Editing an antibody Fv against an ABM domain-containing protein

The target is a bacterial ABM domain-containing protein, with this sequence: MPITRFIYITIDPADVDKAVDIWKKECGPLMIQQKGCISERLLRSRDAHEFISCSEWDSEADIEMYAHSDAHAEIVRHTRRLKGAKAEVKLYEAVT

The starting Fv, numbered sequentially along each chain, is: VH: EVKLEESGGGLVQPGGSMKLSCVASRFPASWLTFNWVRQSPEKGLEWVAQIRTKLFNLATHYAESVKGRFTISRDDSKSSVYLQMNNLRAEDTGIYYCTGLGGANWGQGTLVTVSA VL: DIVMTQAAPSVPVTPGESVSISCRSSKSLPDSLGITFLYWFLQRPGQSPQLLIYRVSKRASGVPDRFSGSGSGTAFTLRISRVEAEDVGVYYCMQEDEYPRTFGAGTKLELK

Modelled complex:
């Protein structure tokens, strides 16, 4: 059962361009190479200082393995340049 | 869940050499970063070495106390990780564990005793 | 090297009581997206260490909800509510924010 993973990211407005750059260059490329990751896209809110990392995965088990992976740790380390950033993760399954 | 099993420990004289092995099962080893951690009564738990995945160019890292004497390596086709230990010292005595990143999984350990 | 200090070498407890175990780092551990690489392990007598808590506050698979972690910066706490006999052992904290990875010296939980 494919799972869609949303990471809701709130950042300092001054860091918007930096956040996009970090994700494009460092984070997305690592995530898409993980076992079971089908796709990844970064979305920026048109109305607020938030982003959504939207990714699709073959299974929740693959997401759990990713959470313990070197790639996840490296992604987290890259986001340390975005002081004060906060994230909330939610998982969904498609019903259509 | 990944299962890790260490082997190769035993008694060795100071200055000697020993090679430890760790076999990973129940998940493809090629996706995993591995560490060696040792435990002794005197020093407690001590991280020794790490080898990363092919995605990270198989990069290795060592504790300063073992640098130049120990070599970590992996053979993903055999789901195995190795620790080659040369020029062993009494302070290298301990139980050696193979672990995943963040200590997610631990083997049962293999005892290395360096004694005259 | 980041030194991890567990000030209490042992803590005696009565079954059913709650206990907190402290861990301090010699420098502030980074936090990004709410993630700091700070871990807690339990080593029961005669066993290998096992992961209890990862990234400060996340319970590892199969760990009862009476275990919880908290903290930030240089100060971290493992809380155990309603201690049971099976909780006896040595508790270690560990950081994975920098090389070398470093562990605390351990805090032994003993039943009275």
């Amino acid at each position: 059962m494919p799972i869609t993973r949303f990471i809701y990211i709130t950042i300092d407005p001054a860091d918007v361009d930096k956040a996009v750059d970090i994700w494009k260059k460092e984070c997305g490329p690592l995530m898409i190479q993980q076992k079971g990751c089908i796709s990844e896209r970064l979305l920026r809110s048109r109305d607020a200082h938030e982003f959504i990392s939207c990714s699709e995965w073959d299974s929740e088990a693959d997401i759990e393995m990713y959470a313990h992976s070197d790639a996840h740790a490296e992604i987290v380390r890259h986001t340390r340049r975005l002081k004060g950033a906060k994230a909330e993760v939610k998982l969904y399954e498609a019903v259509t | 869940e990944v299962k890790l099993e260490e082997s190769g420990g035993g008694l060795v004289q100071p200055g000697g050499s020993m090679k430890l092995s760790c076999v990973a099962s129940r998940f493809p080893a090629s996706w995993l970063t591995f560490n060696w951690v040792r435990q002794s009564p005197e020093k407690g738990l001590e991280w020794v070495a790490q080898i990363r995945t092919k995605l990270f160019n198989l990069a290795t890292h060592y504790a300063e106390s073992v640098k130049g004497r120990f070599t970590i390596s992996r053979d993903d086709s055999k789901s195995s990780v190795y620790l080659q230990m040369n020029n062993l010292r009494a302070e290298d005595t301990g139980i050696y564990y193979c672990t995943g990143l963040g200590g997610a999984n631990w083997g049962q350990g293999t005892l290395v005793t360096v004694s005259a | 090297d980041i030194v991890m200090t567990q000030a209490a070498p042992s803590v005696p407890v009565t079954p059913g009581e709650s206990v907190s175990i402290s861990c301090r780092s010699s420098k502030s551990l980074p936090d990004s997206l709410g993630i700091t690489f700070l871990y807690w392990f339990l080593q029961r007598p005669g066993q290998s260490p096992q992961l209890l808590i990862y990234r400060v506050s996340k319970r590892a698979s199969g760990v009862p909800d009476r275990f919880s972690g908290s903290g930030s910066g240089t100060a971290f706490t493992l809380r155990i509510s309603r201690v049971e006999a099976e909780d006896v052992g040595v508790y270690y904290c560990m950081q994975e924010d920098e090389y070398p990875r470093t562990f605390g010296a351990g805090t032994k939980l003993e039943l009275k």

All structures and binding outcomes here are computed predictions, not measurements.

Step 1 makes three VL edits: P to N at position 30, I to L at position 35 and Y to I at position 54. The original residues rest against the target's R80, V76 and H68, respectively. According to the prediction, this variant binds far worse than the parent, here the starting design, and the edits are dropped. No reliable bound arrangement emerges, so there are no new contacts to read and no single edit to blame.

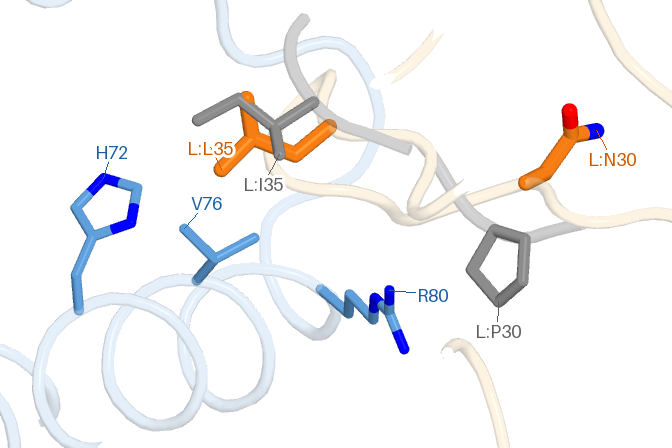
VL I35L and P30N laid onto the parent's pose near target H72, V76 and R80, with old side chains gray, new ones orange and target residues blue. Dashes in these pictures mark polar contacts in a single prediction; the text goes by what most predictions agree on, which may be fewer bonds.

Step 2 changes R to K at position 52 of VH. This CDR-H2 arginine forms salt bridges with target D70 and E74, close to the similarly charged R77. Taken alone, the variant may well bind as tightly as the parent, which stays. Lysine keeps the bridge to D70 but loses E74, suggesting that a positive charge beside D70 does most of the job.

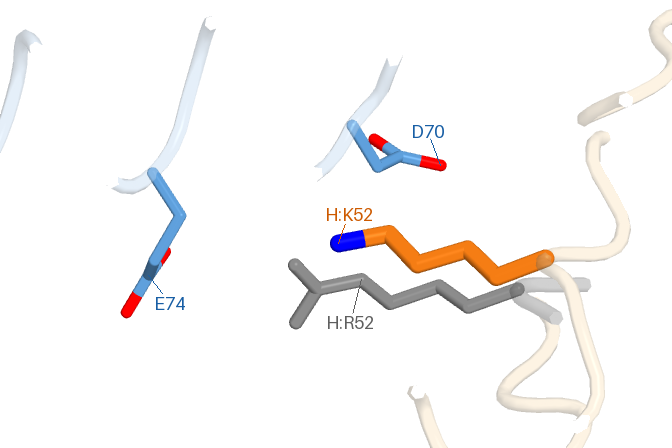
VH R52K with target D70 and E74.

Step 3 changes R to H at position 55 of VL, in CDR-L2, where the arginine lies against target H72 and hydrogen-bonds to it. Per the model, the edit probably enhances recognition by a large margin, and the variant becomes the parent. Histidine only grazes target A67 and H72, while VL I35 gains contact with H72 and VL F37 with R77. Perhaps a shorter, mostly neutral side chain lets the neighboring CDR-L1 settle against this arginine-bearing helix.

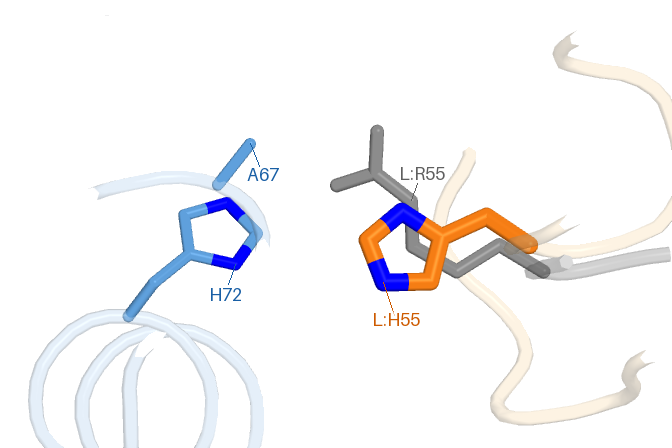
VL R55H with target A67 and H72.

Step 4 changes S to N at position 61 of VL, a CDR-L2 residue that just brushes target E64. The predicted grip neither tightens nor loosens, so serine stays. Asparagine makes the same glancing contact, as might be expected of a small polar swap at the rim.

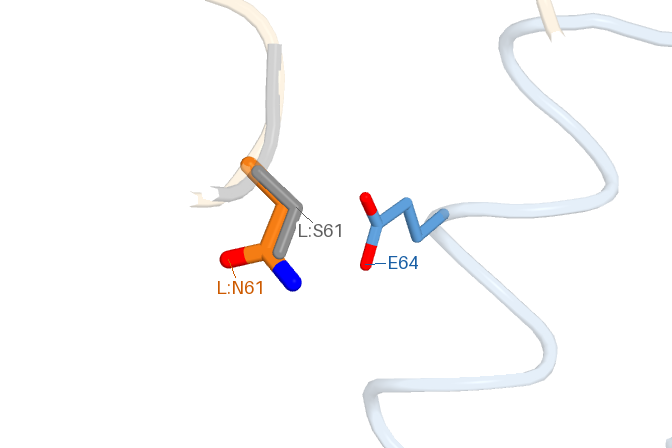
VL S61N with target E64.

Step 5 changes F to Y at position 56 of VH. This CDR-H2 ring sits against target L30, D70, A71 and E74. There is reason to expect weaker binding than the parent's, and the edit is discarded. Tyrosine adds a hydrogen bond to E74 but leaves L30 and A71, and VH L55 also loses L30. The hydroxyl seems to draw the ring away from a nonpolar patch worth more than the new bond.

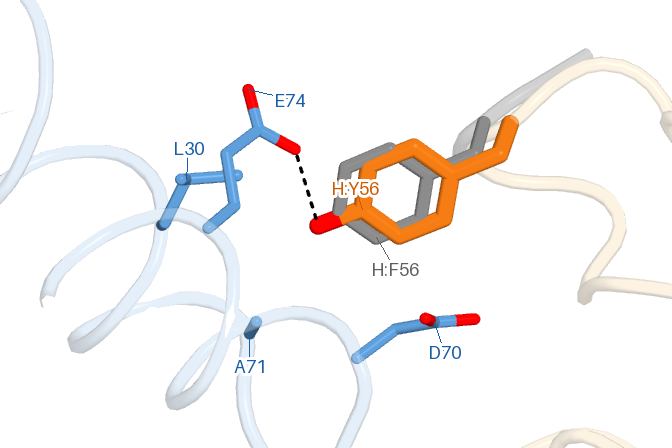
VH F56Y with target L30, D70, A71 and E74.

Step 6 changes S to P at position 32 of VL, in CDR-L1. The serine touches target R80 and hydrogen-bonds to the T79 side chain and the backbone of T79 and R80. The prediction has this variant binding worse than the parent, so serine remains. Proline leans on target V76 and R80 without those bonds. It has no hydrogen to donate and restricts the loop, either of which could explain the loss.

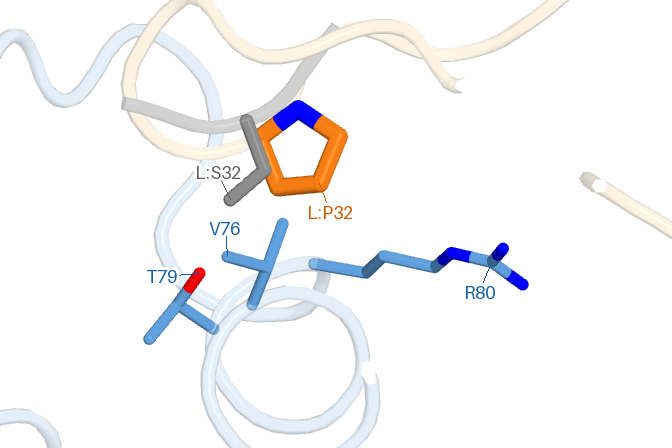
VL S32P with target V76, T79 and R80.

Step 7 changes F to Y at position 27 of VH, where the CDR-H1 ring lies against target K35 and M65. Taken alone, the variant may well bind more tightly than the parent in the model, and it is carried forward. Tyrosine touches the same residues, and VL I35 loses target H72. The contacts do not explain the gain.

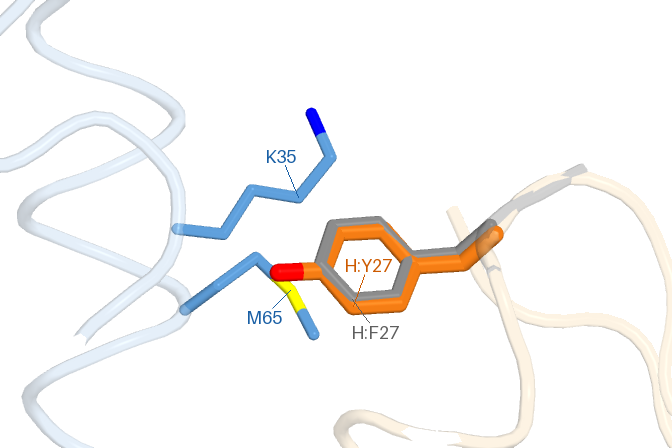
VH F27Y with target K35 and M65.

Step 8 combines L to N at position 101 of VH, L to P at position 33 of VL and E to Q at position 96 of VL. VH L101, in CDR-H3, touches target S69 and D70. VL L33, in CDR-L1, touches T79, A85 and A87, and VL E96, in CDR-L3, hydrogen-bonds through its backbone to R77. Per the model, the combination probably improves recognition over the parent, and all three edits are kept.

VH N101 now meets target H68, and VL Q96 keeps the bond to R77. VL P33 adds contact with target K86 and a backbone-to-backbone hydrogen bond with A87, on a strand. The backbones of VL P30 and S32 also bond to target R80, while the serine gives up its earlier bonds to T79 and the R80 backbone. This step cannot tell us which edit matters.

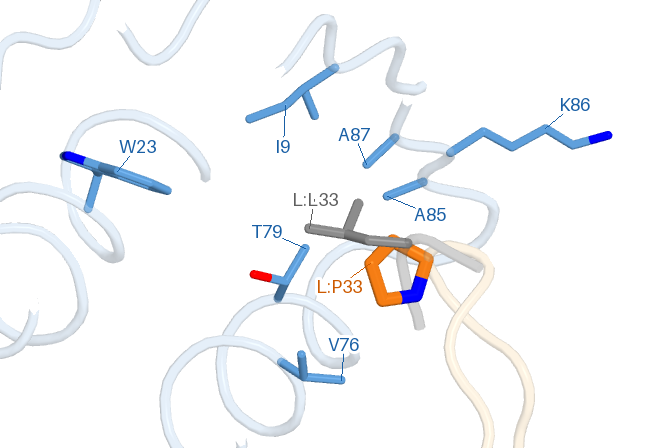
VL L33P with target residues including T79, A85, K86 and A87.

Step 9 combines Y to F at position 27 and L to Y at position 55 of VH with P to D at position 33 of VL. VH Y27 touches target K35 and M65, VH L55 touches L30 and Q33, and VL P33 spans T79 and A85 through A87. The modelled grip loosens greatly, and the parent stands. Both VH replacements keep their partners, but VL D33 touches only A87, without the backbone bond, and VL P30 and S32 lose their backbone bonds to R80. A charge may suit this largely nonpolar spot poorly, though it is not tested alone and the favorable edit from step 7 is also undone.

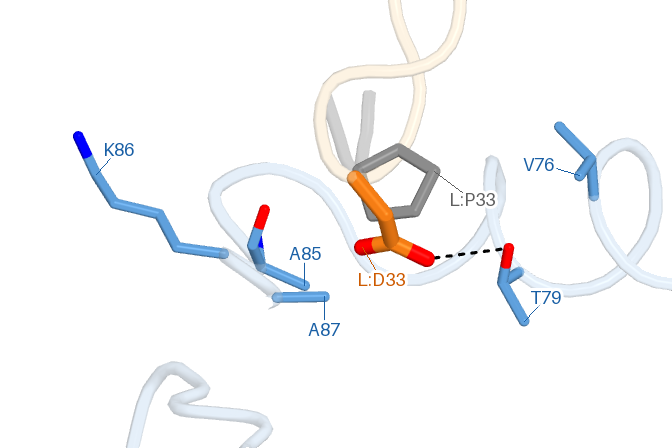
VL P33D with target V76, T79, A85, K86 and A87.

Step 10 changes D to E at position 97 of VL, a CDR-L3 residue salt-bridged to target R80. There is reason to expect binding that is neither stronger nor weaker, so the parent keeps aspartate. Glutamate forms the same bridge, and the flexible arginine presumably accommodates either length.

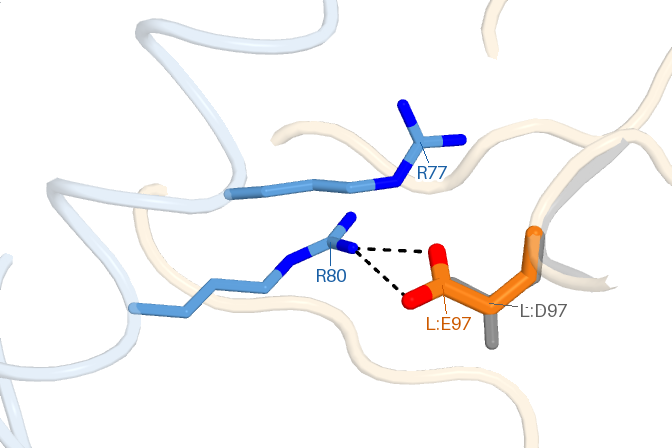
VL D97E with target R77 and R80.

Step 11 combines Q to N at position 50 of VH with I to Y at position 35 and F to V at position 37 of VL. VH Q50 skims target D70. In CDR-L1, VL I35 touches V76 and bonds through its backbone to R80, while VL F37 covers A73, V76, R77 and R80. According to the prediction, the variant binds far worse than the parent, and it is set aside. VL Y35 reaches target H72 and V76, but VH N50 and VL V37 make no lasting contact, and VH R52 loses its bridge to E74. Losing the ring at VL 37 is a plausible cause, though the edits are not separated here.

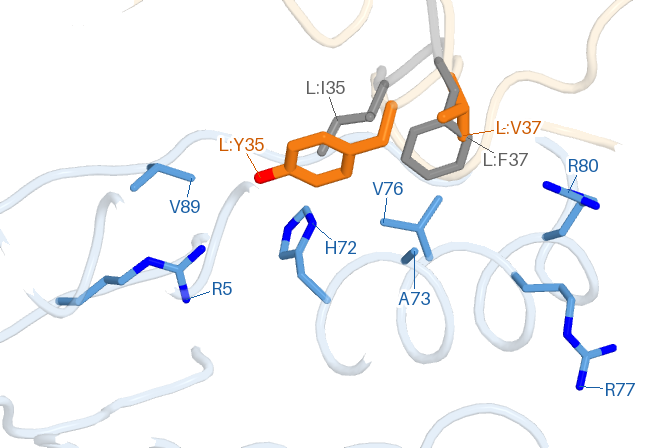
VL I35Y and F37V with target residues including H72, A73, V76, R77 and R80.

Step 12 changes S to R at position 32 of VL. The serine now bonds through its backbone to target R80 and also bonds to the backbone of A85. Taken alone, the variant is predicted to bind about as tightly as the parent, and it is not adopted. Arginine keeps the backbone bond, adds bonds to the backbone of target R80 and L82, and lies along R80, L82 and A85. Together with step 6, this suggests that donating hydrogen bonds matters more here than size.

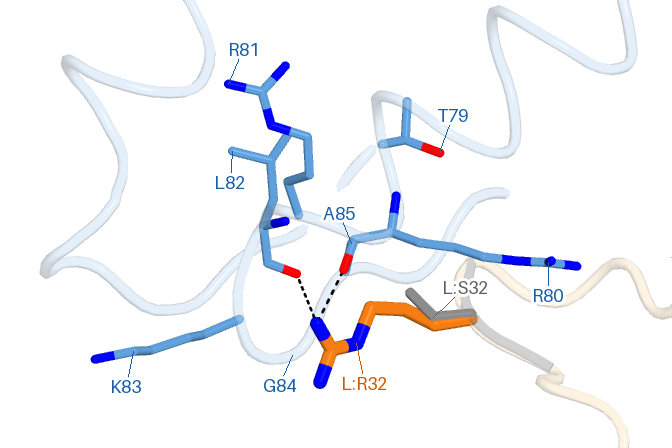
VL S32R with target residues including R80, L82 and A85.

Step 13 makes three VH edits: L to I at position 32, R to Y at position 52 and F to L at position 56. VH L32 grazes target M65, VH R52 bridges to D70 and E74, and VH F56 covers L30, D70, A71 and E74. Per the model, these edits probably impair recognition, so the parent is retained. VH I32 has no stable contact, and VH Y52 and L56 touch only D70. The salt bridges and the nonpolar contact vanish together, and either loss could be responsible.

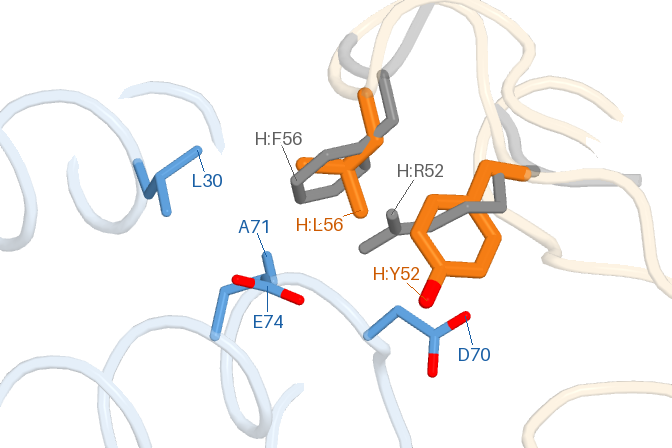
VH F56L and R52Y with target L30, D70, A71 and E74.

Step 14 changes F to M at position 37 of VL, the ring lying across target A73, V76, R77 and R80. The computed grip loosens relative to the parent, and phenylalanine stays. Methionine holds A73 and V76 but misses both arginines, and VL P30, S32 and P33 lose backbone bonds to the target. A flat aromatic face probably supports arginine side chains better than a flexible chain does.

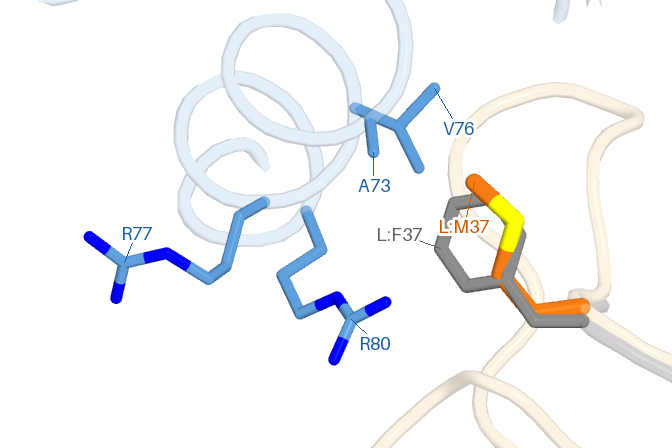
VL F37M with target A73, V76, R77 and R80.

Step 15 changes F to D at position 37 of VL, replacing the same ring over target A73, V76, R77 and R80. There is reason to expect much weaker binding than the parent's, and the edit is dropped. Aspartate forms a salt bridge with R80 but abandons the rest, and VL P33 loses target A87. Charge pairing apparently cannot replace coverage of the helix, consistent with the milder loss for methionine.

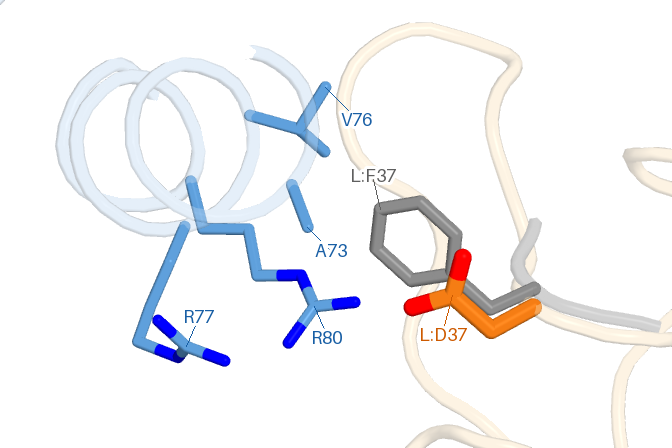
VL F37D with target A73, V76, R77 and R80.

Step 16 changes P to L at position 33 of VL, restoring the starting residue. The proline touches target T79, A85, K86 and A87, with a backbone bond to A87. According to the prediction, the variant binds about as well as the parent, which is kept. Leucine retains T79, A85 and A87. The loop loses its backbone bonds to A87 and R80, but VL S32 gains bonds to target V76 and T79. Either arrangement seems to serve, so the gain in step 8 probably does not rest on proline alone.

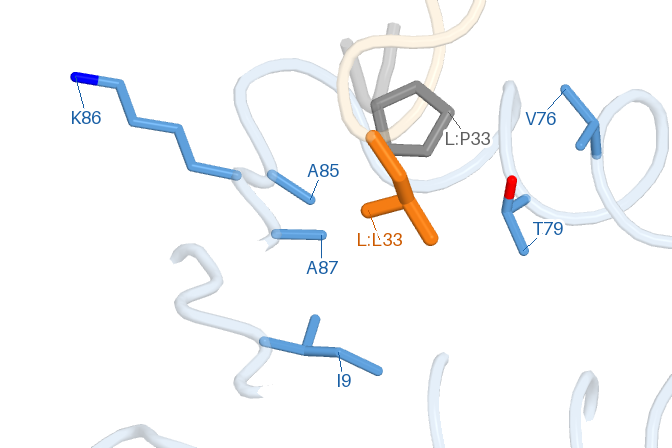
VL P33L with target residues including T79, A85, K86 and A87.

The best design overall is the one from step 8, carrying VH F27Y and L101N and VL L33P, R55H and E96Q. It is predicted to bind far better than the starting Fv, with a confidently modelled interface.

Its sequence is: VH: EVKLEESGGGLVQPGGSMKLSCVASRYPASWLTFNWVRQSPEKGLEWVAQIRTKLFNLATHYAESVKGRFTISRDDSKSSVYLQMNNLRAEDTGIYYCTGNGGANWGQGTLVTVSA VL: DIVMTQAAPSVPVTPGESVSISCRSSKSLPDSPGITFLYWFLQRPGQSPQLLIYHVSKRASGVPDRFSGSGSGTAFTLRISRVEAEDVGVYYCMQQDEYPRTFGAGTKLELK

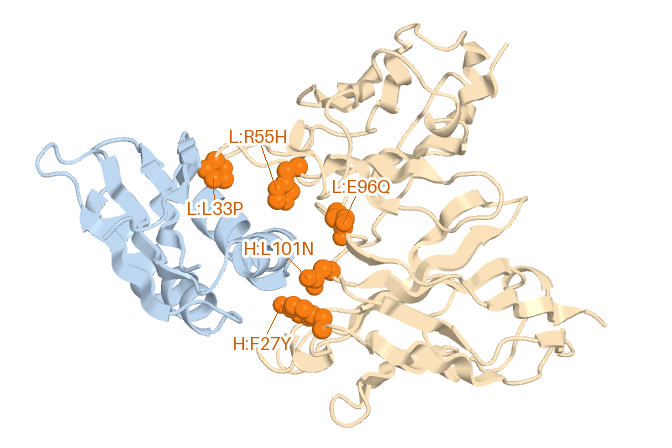
The whole final complex, with the target pale blue, the binder pale orange and side chains that differ from the start as orange spheres.

The predictions favor a binder that covers the target helix running from D70 to R80. They favor phenylalanine at VL 37, over target A73, V76, R77 and R80, and at VH 56, over L30 and A71. Target D70 is paired with a positive residue at VH 52, either arginine or lysine, and R80 with an acid at VL 97, either aspartate or glutamate. Near target T79 through A87, the favored designs have a hydrogen-bond donor at VL 32 and nonpolar proline or leucine at VL 33. Histidine is strongly preferred to arginine at VL 55, beside target H72, and tyrosine is preferred to phenylalanine at VH 27, against K35 and M65. VH N101 and VL Q96 are supported only as part of a combination.

The predictions argue against proline at VL 32, tyrosine at VH 56, and methionine or especially aspartate at VL 37. Aspartate at VL 33 is suspect too, though it is never isolated. On this target, a new hydrogen bond or salt bridge is not predicted to pay off when it costs an aromatic ring's broad contact.